Designing a minibinder against bacterial ribosomal protein uL22

The target was uL22, a protein of the large subunit of the bacterial ribosome, and the binder was a helical miniprotein of 93 residues. All structures and outcomes here were in silico predictions, with binding judged from a model's scoring of the interface.

Target sequence: MAETKTGTQASMRFLRIAPRKIRLVAEMVRGKNVEEALNILRFTRKRSARHLTKLIKSAVANADQKGGVNVDRLYVGRLLVDGGPTLKRWRPRAMGRATPVRRRVSHITVVLEQRS

Starting binder sequence: SELEEEILSLLKQLLDFVAQGDVDSAEEKAAMMVVVLYDLKREKPGRLKSIFERIARRITRALRRFKKQGNEEAYELLEEKFKLFKEFREQNQ

This is the structural model for those sequences.
Amino acid sequence: MAETKTGTQASMRFLRIAPRKIRLVAEMVRGKNVEEALNILRFTRKRSARHLTKLIKSAVANADQKGGVNVDRLYVGRLLVDGGPTLKRWRPRAMGRATPVRRRVSHITVVLEQRS
Amino acid sequence: SELEEEILSLLKQLLDFVAQGDVDSAEEKAAMMVVVLYDLKREKPGRLKSIFERIARRITRALRRFKKQGNEEAYELLEEKFKLFKEFREQNQ
């Protein structure tokens, strides 16, 4: 009998990091056991790796709070990196033209799943 | 083994990028080495001791070379990564 398991998740929204930079790091850890993912991320100090480390740890804490979870069996089942809308800031001008300041943002969702 | 050859190839690239001062590329290669080290642990765990000894010898030789050259930035970066590899070894033996 196939059993669909809903993983424990955590998200970060409106990160001021370009989605491409996060996806590069995410590729190395997708599908890995949590222990492996965290160890891989220790070898780079890029801000994207630090954010992803914090996110994975948050998802582990969420799973641990639910109970009935063996943390040693958790792995990064899904890792979603979405580009958010460009953040706009208006600068009032006498001529009436507003010039938006472009900022790239990312939303990351980590779903931890448990291996049988 | 094929995995051991891959790890040593990545190590050569890591050392080259460290010598060049390319921190981002060096860190990427170090992270990729850890990925392959976990694959080796799963497939041929008896080879971990040997590969760590080879990694340690090559890194130690490179550290001595960078010190002799006065390349402080390369020395500090590589020493930092070496510390992480030693910690990895302790956790995974």
């Amino acid at each position: 009998m196939a059993e669909t398991k809903t993983g424990t998740q955590a998200s970060m929204r409106f990160l001021r990091i370009a989605p491409r930079k996060i996806r590069l790091v995410a590729e190395m850890v997708r599908g890995k056991n949590v222990e492996e993912a965290l160890n891989i991320l220790r070898f780079t100090r890029k801000r994207s790796a630090r954010h992803l480390t914090k996110l994975i740890k948050s998802a582990v804490a969420n799973a641990d709070q639910k109970g009935g979870v063996n943390v040693d069996r958790l792995y990064v089942g899904r890792l979603l990196v979405d580009g958010g809308p460009t953040l706009k800031r208006w600068r009032p001008r006498a001529m009436g033209r507003a010039t938006p300041v472009r900022r790239r943002v990312s939303h990351i969702t980590v779903v931890l799943e448990q291996r049988s | 083994s094929e995995l051991e050859e891959e790890i040593l190839s990545l190590l050569k690239q890591l050392l080259d990028f460290v010598a060049q001062g390319d921190v981002d590329s060096a860190e990427e290669k170090a992270a990729m080495m850890v990925v392959v080290l976990y694959d080796l642990k799963r497939e041929k765990p008896g080879r971990l001791k040997s590969i760590f000894e080879r990694i340690a010898r090559r890194i130690t030789r490179a550290l001595r070379r960078f010190k002799k050259q006065g390349n402080e930035e390369a020395y500090e970066l590589l020493e930092e990564k070496f510390k992480l590899f030693k910690e990895f070894r302790e956790q995974n033996q």

The site on the target combined helical residues (Leu24, Met28, Glu36, Asn39, Ile40, Arg42 and Phe43) with loop residues (Lys32, Thr44, Arg45 and Lys46). It offered a hydrophobic patch, made of Met28, Ile40 and Phe43, among polar and mostly basic side chains. The starting binder met it with its second and fourth helices. Each variant was made from the best design so far and compared with it.

The first variant changed leucine 15 to phenylalanine in the binder's first helix, and computed binding stayed about the same. Neither side chain made a lasting contact with the target, so the aromatic ring had nothing there to engage. The substitution was not kept.

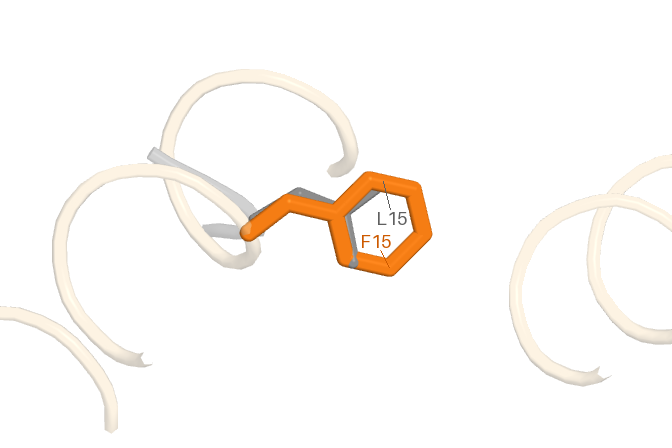
Leucine 15 to phenylalanine, with no target residue near enough to draw; close-ups show the old side chain in gray, the new in orange and target residues in blue. These views use one predicted model apiece and draw its polar contacts as dashes; a bond that most other predictions lack is treated as absent in the text.

Changing tyrosine 38 to leucine in the second helix and leucine 84 to alanine in the fourth gave a variant that was predicted to bind far worse. Tyr38 had rested against the target's Glu36 and Asn39 and hydrogen-bonded to Asn39, while Leu84 had covered the target's Arg42 and Phe43. The binder could no longer be placed reliably. Both helices had lost side-chain bulk, and this variant alone could not divide the blame.

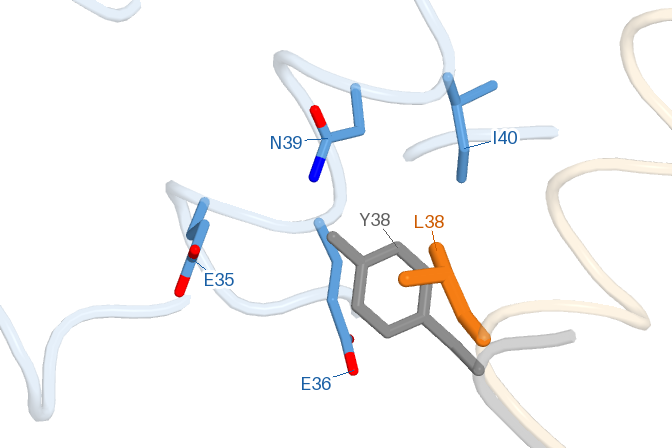
Tyrosine 38 to leucine, with target residues Glu36, Asn39 and Ile40.

Tyrosine 38 to leucine was then tried alone, and it was predicted to impair binding. Leucine reached the target's Glu36 and Ile40, but having no polar group it could not keep the hydrogen bond to Asn39. The setback was smaller than with the pair, which suggested that shortening Leu84 had added damage of its own. The starting design remained the best design so far.

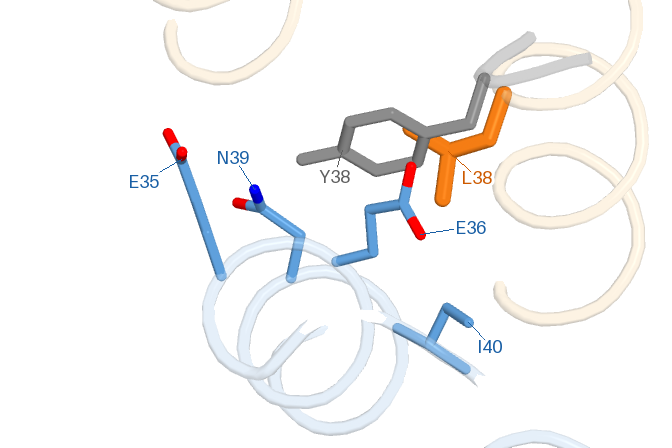
Tyrosine 38 to leucine as a single substitution, beside the target's Glu36, Asn39 and Ile40.

With glutamate 27 changed to leucine in the second helix, computed binding went down. The glutamate had hydrogen-bonded to the target's Thr44 and to the backbone of Arg45, whereas leucine only leaned against Arg45. The binder's Asp24 also lost touch with the target's Lys46, and its Lys81 lost a hydrogen bond to the backbone of Phe43. New contacts from the binder's Val34 and Phe88 to the target's Asn39 apparently did not make up for this, and the variant was dropped.

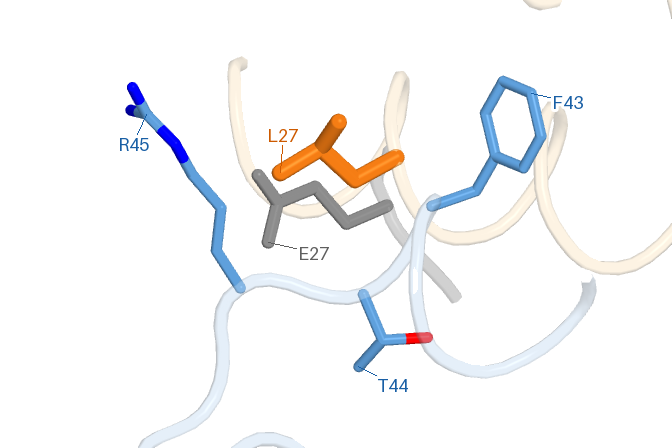
Glutamate 27 to leucine, with the target's Phe43, Thr44 and Arg45.

A variant changing phenylalanine 85 to lysine, in the fourth helix, was expected to be a much weaker binder. Phe85 had lain against the target's Phe43, and without it no dependable binding arrangement emerged. Lysine probably suited the spot poorly because it replaced an aromatic partner with a charge that is costly to bury.

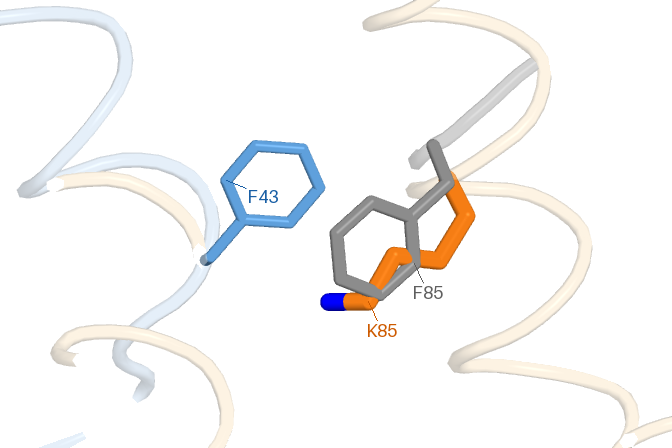
Phenylalanine 85 to lysine, next to the target's Phe43.

The next variant combined valine 34 to alanine in the second helix with lysine 86 to arginine in the fourth, and it was predicted to bind better. Ala34 kept the valine's contacts with the target's Ile40 and Phe43, while neither residue at position 86 engaged the target consistently. The binder's Val35 now reached the target's Met28 and its Tyr38 reached Ile40, although its Arg42 came near the like charge of the target's Lys32. A smaller residue at 34 may have let the helix settle closer, but the substitutions were never separated, so neither could take the credit. Both were carried forward in the new best design so far.

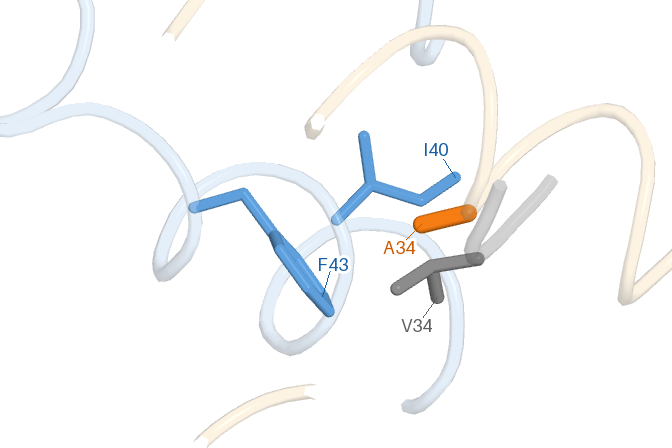
Valine 34 to alanine, with the target's Ile40 and Phe43.

Leucine 15 to phenylalanine was tried again on this background and left predicted binding essentially unchanged. The position still lay away from the target, and the leucine stayed.

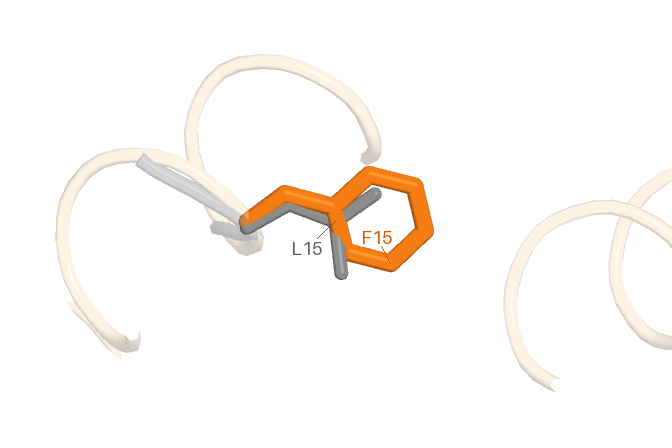
Leucine 15 to phenylalanine, with no target residue within drawing range.

When alanine 31 to tyrosine in the second helix was paired with phenylalanine 88 to lysine in the fourth, computed binding went down sharply. Ala31 had sat against the target's Met28, and Phe88 had only grazed the target's Asn39. The variant had no trustworthy placement on the target. A tyrosine ring may have been too large for the space an alanine had filled, though the added lysine could also have been responsible.

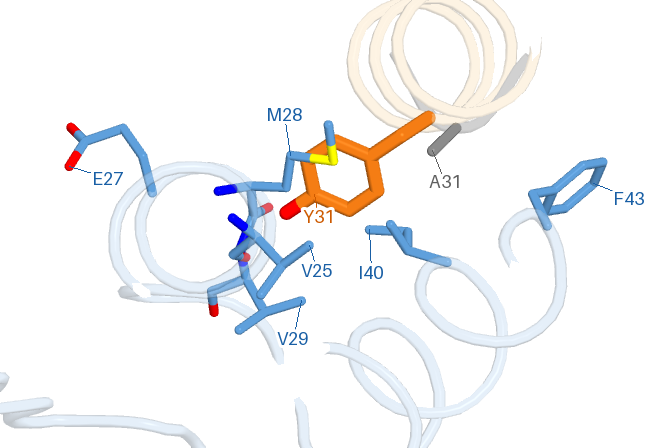
Alanine 31 to tyrosine, laid onto the earlier design's pose, with target residues including Met28, Ile40 and Phe43.

Glutamate 27 to isoleucine together with tyrosine 38 to asparagine was far inferior by the score. Glu27 had held the target's Thr44 and Arg45, and Tyr38 had spanned Glu36 and Ile40 while hydrogen-bonding to Asn39. The model found no convincing complex. Isoleucine offers no side-chain hydrogen bonds, and asparagine is much shorter than tyrosine, so the second helix may have lost its hold at both ends of the site.

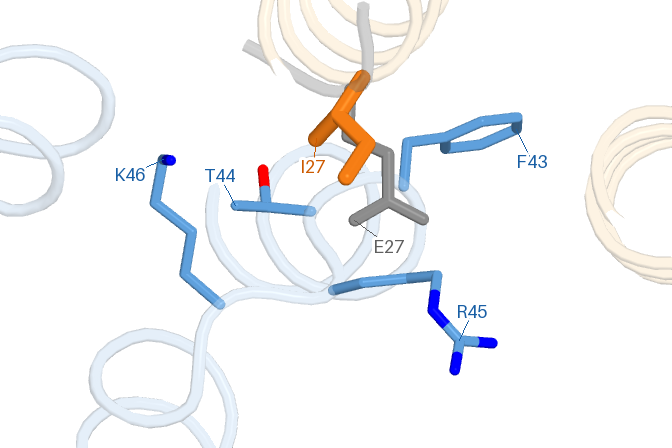
Glutamate 27 to isoleucine, with the target's Phe43, Thr44, Arg45 and Lys46.

Another variant changed glutamate 27 to valine and arginine 42 to methionine, both in the binder's second helix, and it was predicted to bind much worse. Valine touched the target's Thr44 and Arg45 without hydrogen-bonding to them. Met42 made no lasting contact, which removed the arginine's salt bridge to the target's Glu36 along with its unfavorable approach to Lys32. The binder's Ala30, Ala34 and Glu80 lost their respective contacts with the target's Phe43, Ile40 and Arg45, while its Asp24 picked up Arg45 and its Ala31 picked up Phe43. The interface seemed to have shifted, but neither substitution could be singled out as the cause.

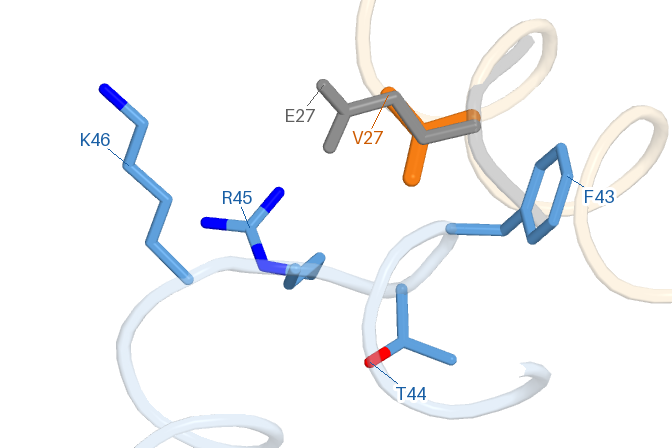
Glutamate 27 to valine, near the target's Phe43, Thr44, Arg45 and Lys46.

Changing lysine 81 to leucine in the fourth helix was predicted to impair binding. The lysine had been close to the positive charge of the target's Arg45, but it had also donated a hydrogen bond to the backbone of Phe43. Leucine merely brushed Phe43. That hydrogen bond was apparently worth more than relief from the repulsion, and Lys81 was retained.

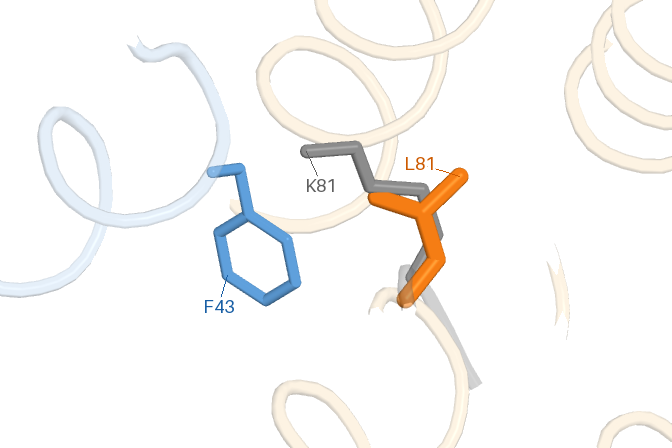
Lysine 81 to leucine, beside the target's Phe43.

The variant changing valine 35 to alanine, in the second helix, was expected to be a stronger binder. Alanine kept the valine's contacts with the target's Met28 and Ile40. The binder's Met32 now met Met28 as well, its Tyr38 reached the target's Lys32, and its Arg42 no longer sat near that lysine. Alanine favors helices and takes up little room, so it plausibly let the neighboring side chains fit the target more closely. This variant became the best design so far.

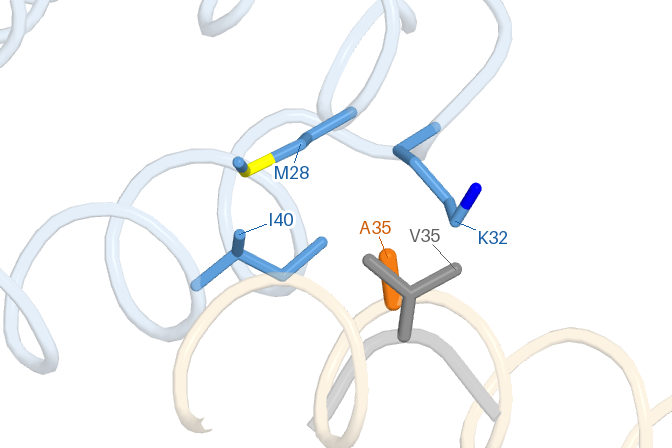
Valine 35 to alanine, with the target's Met28, Lys32 and Ile40.

Glutamate 28 to glutamine, also in the second helix, came out about level by the score. A salt bridge to the target's Lys46 became a hydrogen bond to the same residue, suggesting that a neutral polar partner served about as well as a charged one here. The glutamate was kept.

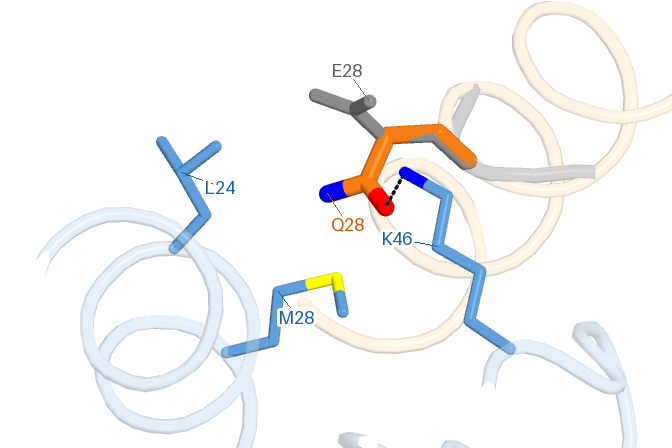
Glutamate 28 to glutamine, with the target's Leu24, Met28 and Lys46.

Methionine 32 to isoleucine and tyrosine 38 to arginine, made together in the second helix, were predicted to impair binding severely. Met32 had touched the target's Met28, and Tyr38 had lain across Lys32, Glu36 and Ile40 with its hydrogen bond to Asn39. The binder's position on the target became uncertain. Arginine may have been repelled by the target's Lys32, and branched isoleucine may have fitted less well than flexible methionine, but neither was tested alone.

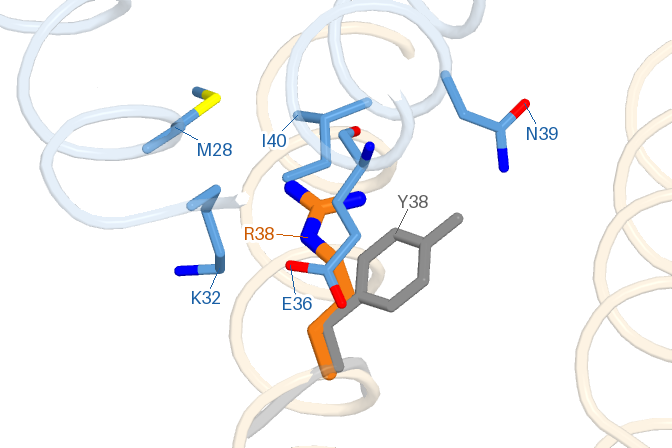
Tyrosine 38 to arginine, laid onto the earlier design's pose, with the target's Met28, Lys32, Glu36, Asn39 and Ile40.

Tyrosine 38 to phenylalanine gave a variant that was predicted to bind worse. The ring still lay against the target's Glu36 and Ile40 and touched Asn39, but the hydrogen bond and the contact with Lys32 were gone. The binder's Gln91 bonded to Asn39 instead, evidently without compensating. Since phenylalanine lacks only the hydroxyl, this comparison indicated that the hydroxyl itself mattered, and Tyr38 stayed.

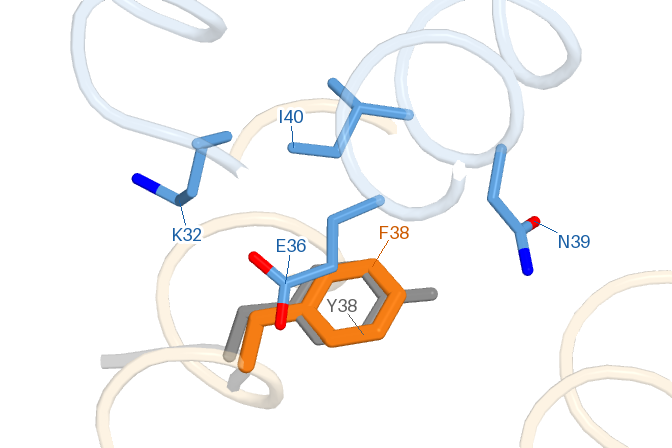
Tyrosine 38 to phenylalanine, among the target's Lys32, Glu36, Asn39 and Ile40.

Computed binding went down when glutamate 27 was changed to methionine. In the best design so far, Glu27 made a salt bridge with the target's Arg45 and a hydrogen bond to its backbone. Methionine lay along Thr44 and Arg45 but formed neither, and new contacts from the binder's Tyr38 and Gln91 to the target's Asn39, and from its Phe88 to Phe43, did not offset the loss. As with leucine, nonpolar contact seemed a poor replacement for the carboxylate.

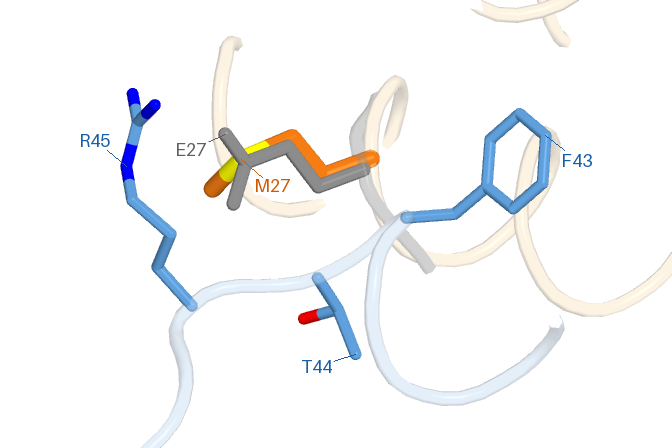
Glutamate 27 to methionine, with the target's Phe43, Thr44 and Arg45.

A variant changing leucine 77 to asparagine in the fourth helix was inferior by the score and was not kept. Leu77 had only skimmed the target's Arg45, and asparagine made no lasting contact, which by itself explained little. However, the binder's Lys81 lost its hydrogen bond to the backbone of the target's Phe43, even as its Glu28 gained contact with the target's Leu24. The leucine may have helped hold the fourth helix in position.

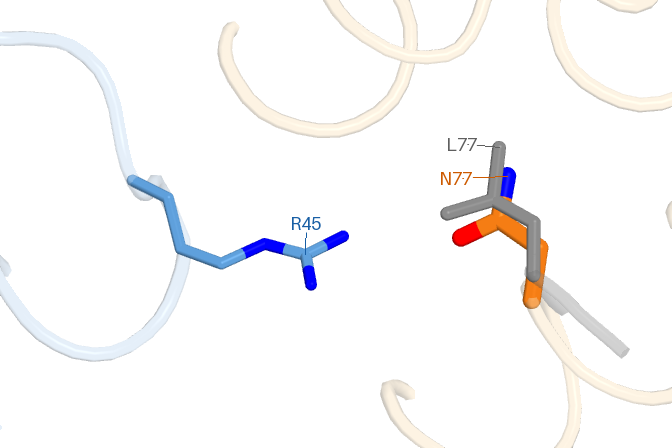
Leucine 77 to asparagine, near the target's Arg45.

The best design overall carried valine 34 to alanine, valine 35 to alanine and lysine 86 to arginine. It was predicted to bind far better than the starting design, and its interface was modelled with confidence.

Final binder sequence: SELEEEILSLLKQLLDFVAQGDVDSAEEKAAMMAAVLYDLKREKPGRLKSIFERIARRITRALRRFKKQGNEEAYELLEEKFKLFREFREQNQ

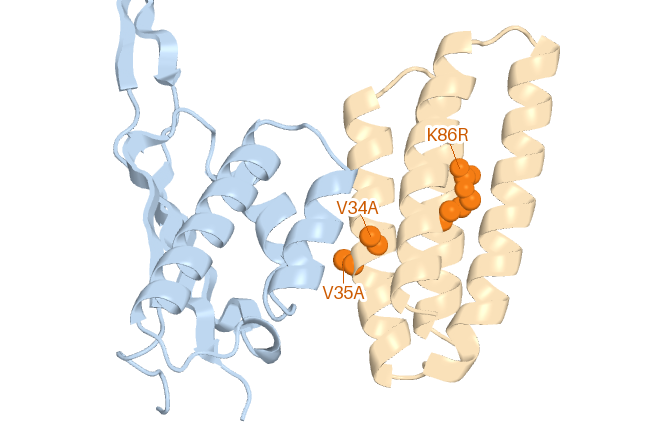
The whole final complex, with the target in pale blue, the binder in pale orange and side chains that differ from the start as orange spheres.

For this target, the predictions favored small nonpolar residues where the binder's second helix crossed the hydrophobic patch. Alanines at 30, 31, 34 and 35, joined by Met32, covered the target's Met28, Ile40 and Phe43, with the clearest evidence for smallness at position 35. From the fourth helix, the larger hydrophobic side chains of Leu84 and Phe85 closed over the target's Phe43.

Around that patch, the predictions favored specific polar partners on the binder: a glutamate at 27 for the target's Arg45, a tyrosine at 38 with its ring over Ile40 and its hydroxyl available to Asn39, and a lysine at 81 for the backbone of Phe43. The binder's Glu28, Asp39, Glu80 and Glu87 formed salt bridges with the target's Lys46, Lys32, Arg45 and Arg42, respectively, although only Glu28 was varied, and glutamine did about as well there. The predictions argued against nonpolar replacements at 27, 38 and 81, lysine at 85 and asparagine at 77 and, less certainly because they were tested only in pairs, against a bulky residue at 31 or a small one at 84.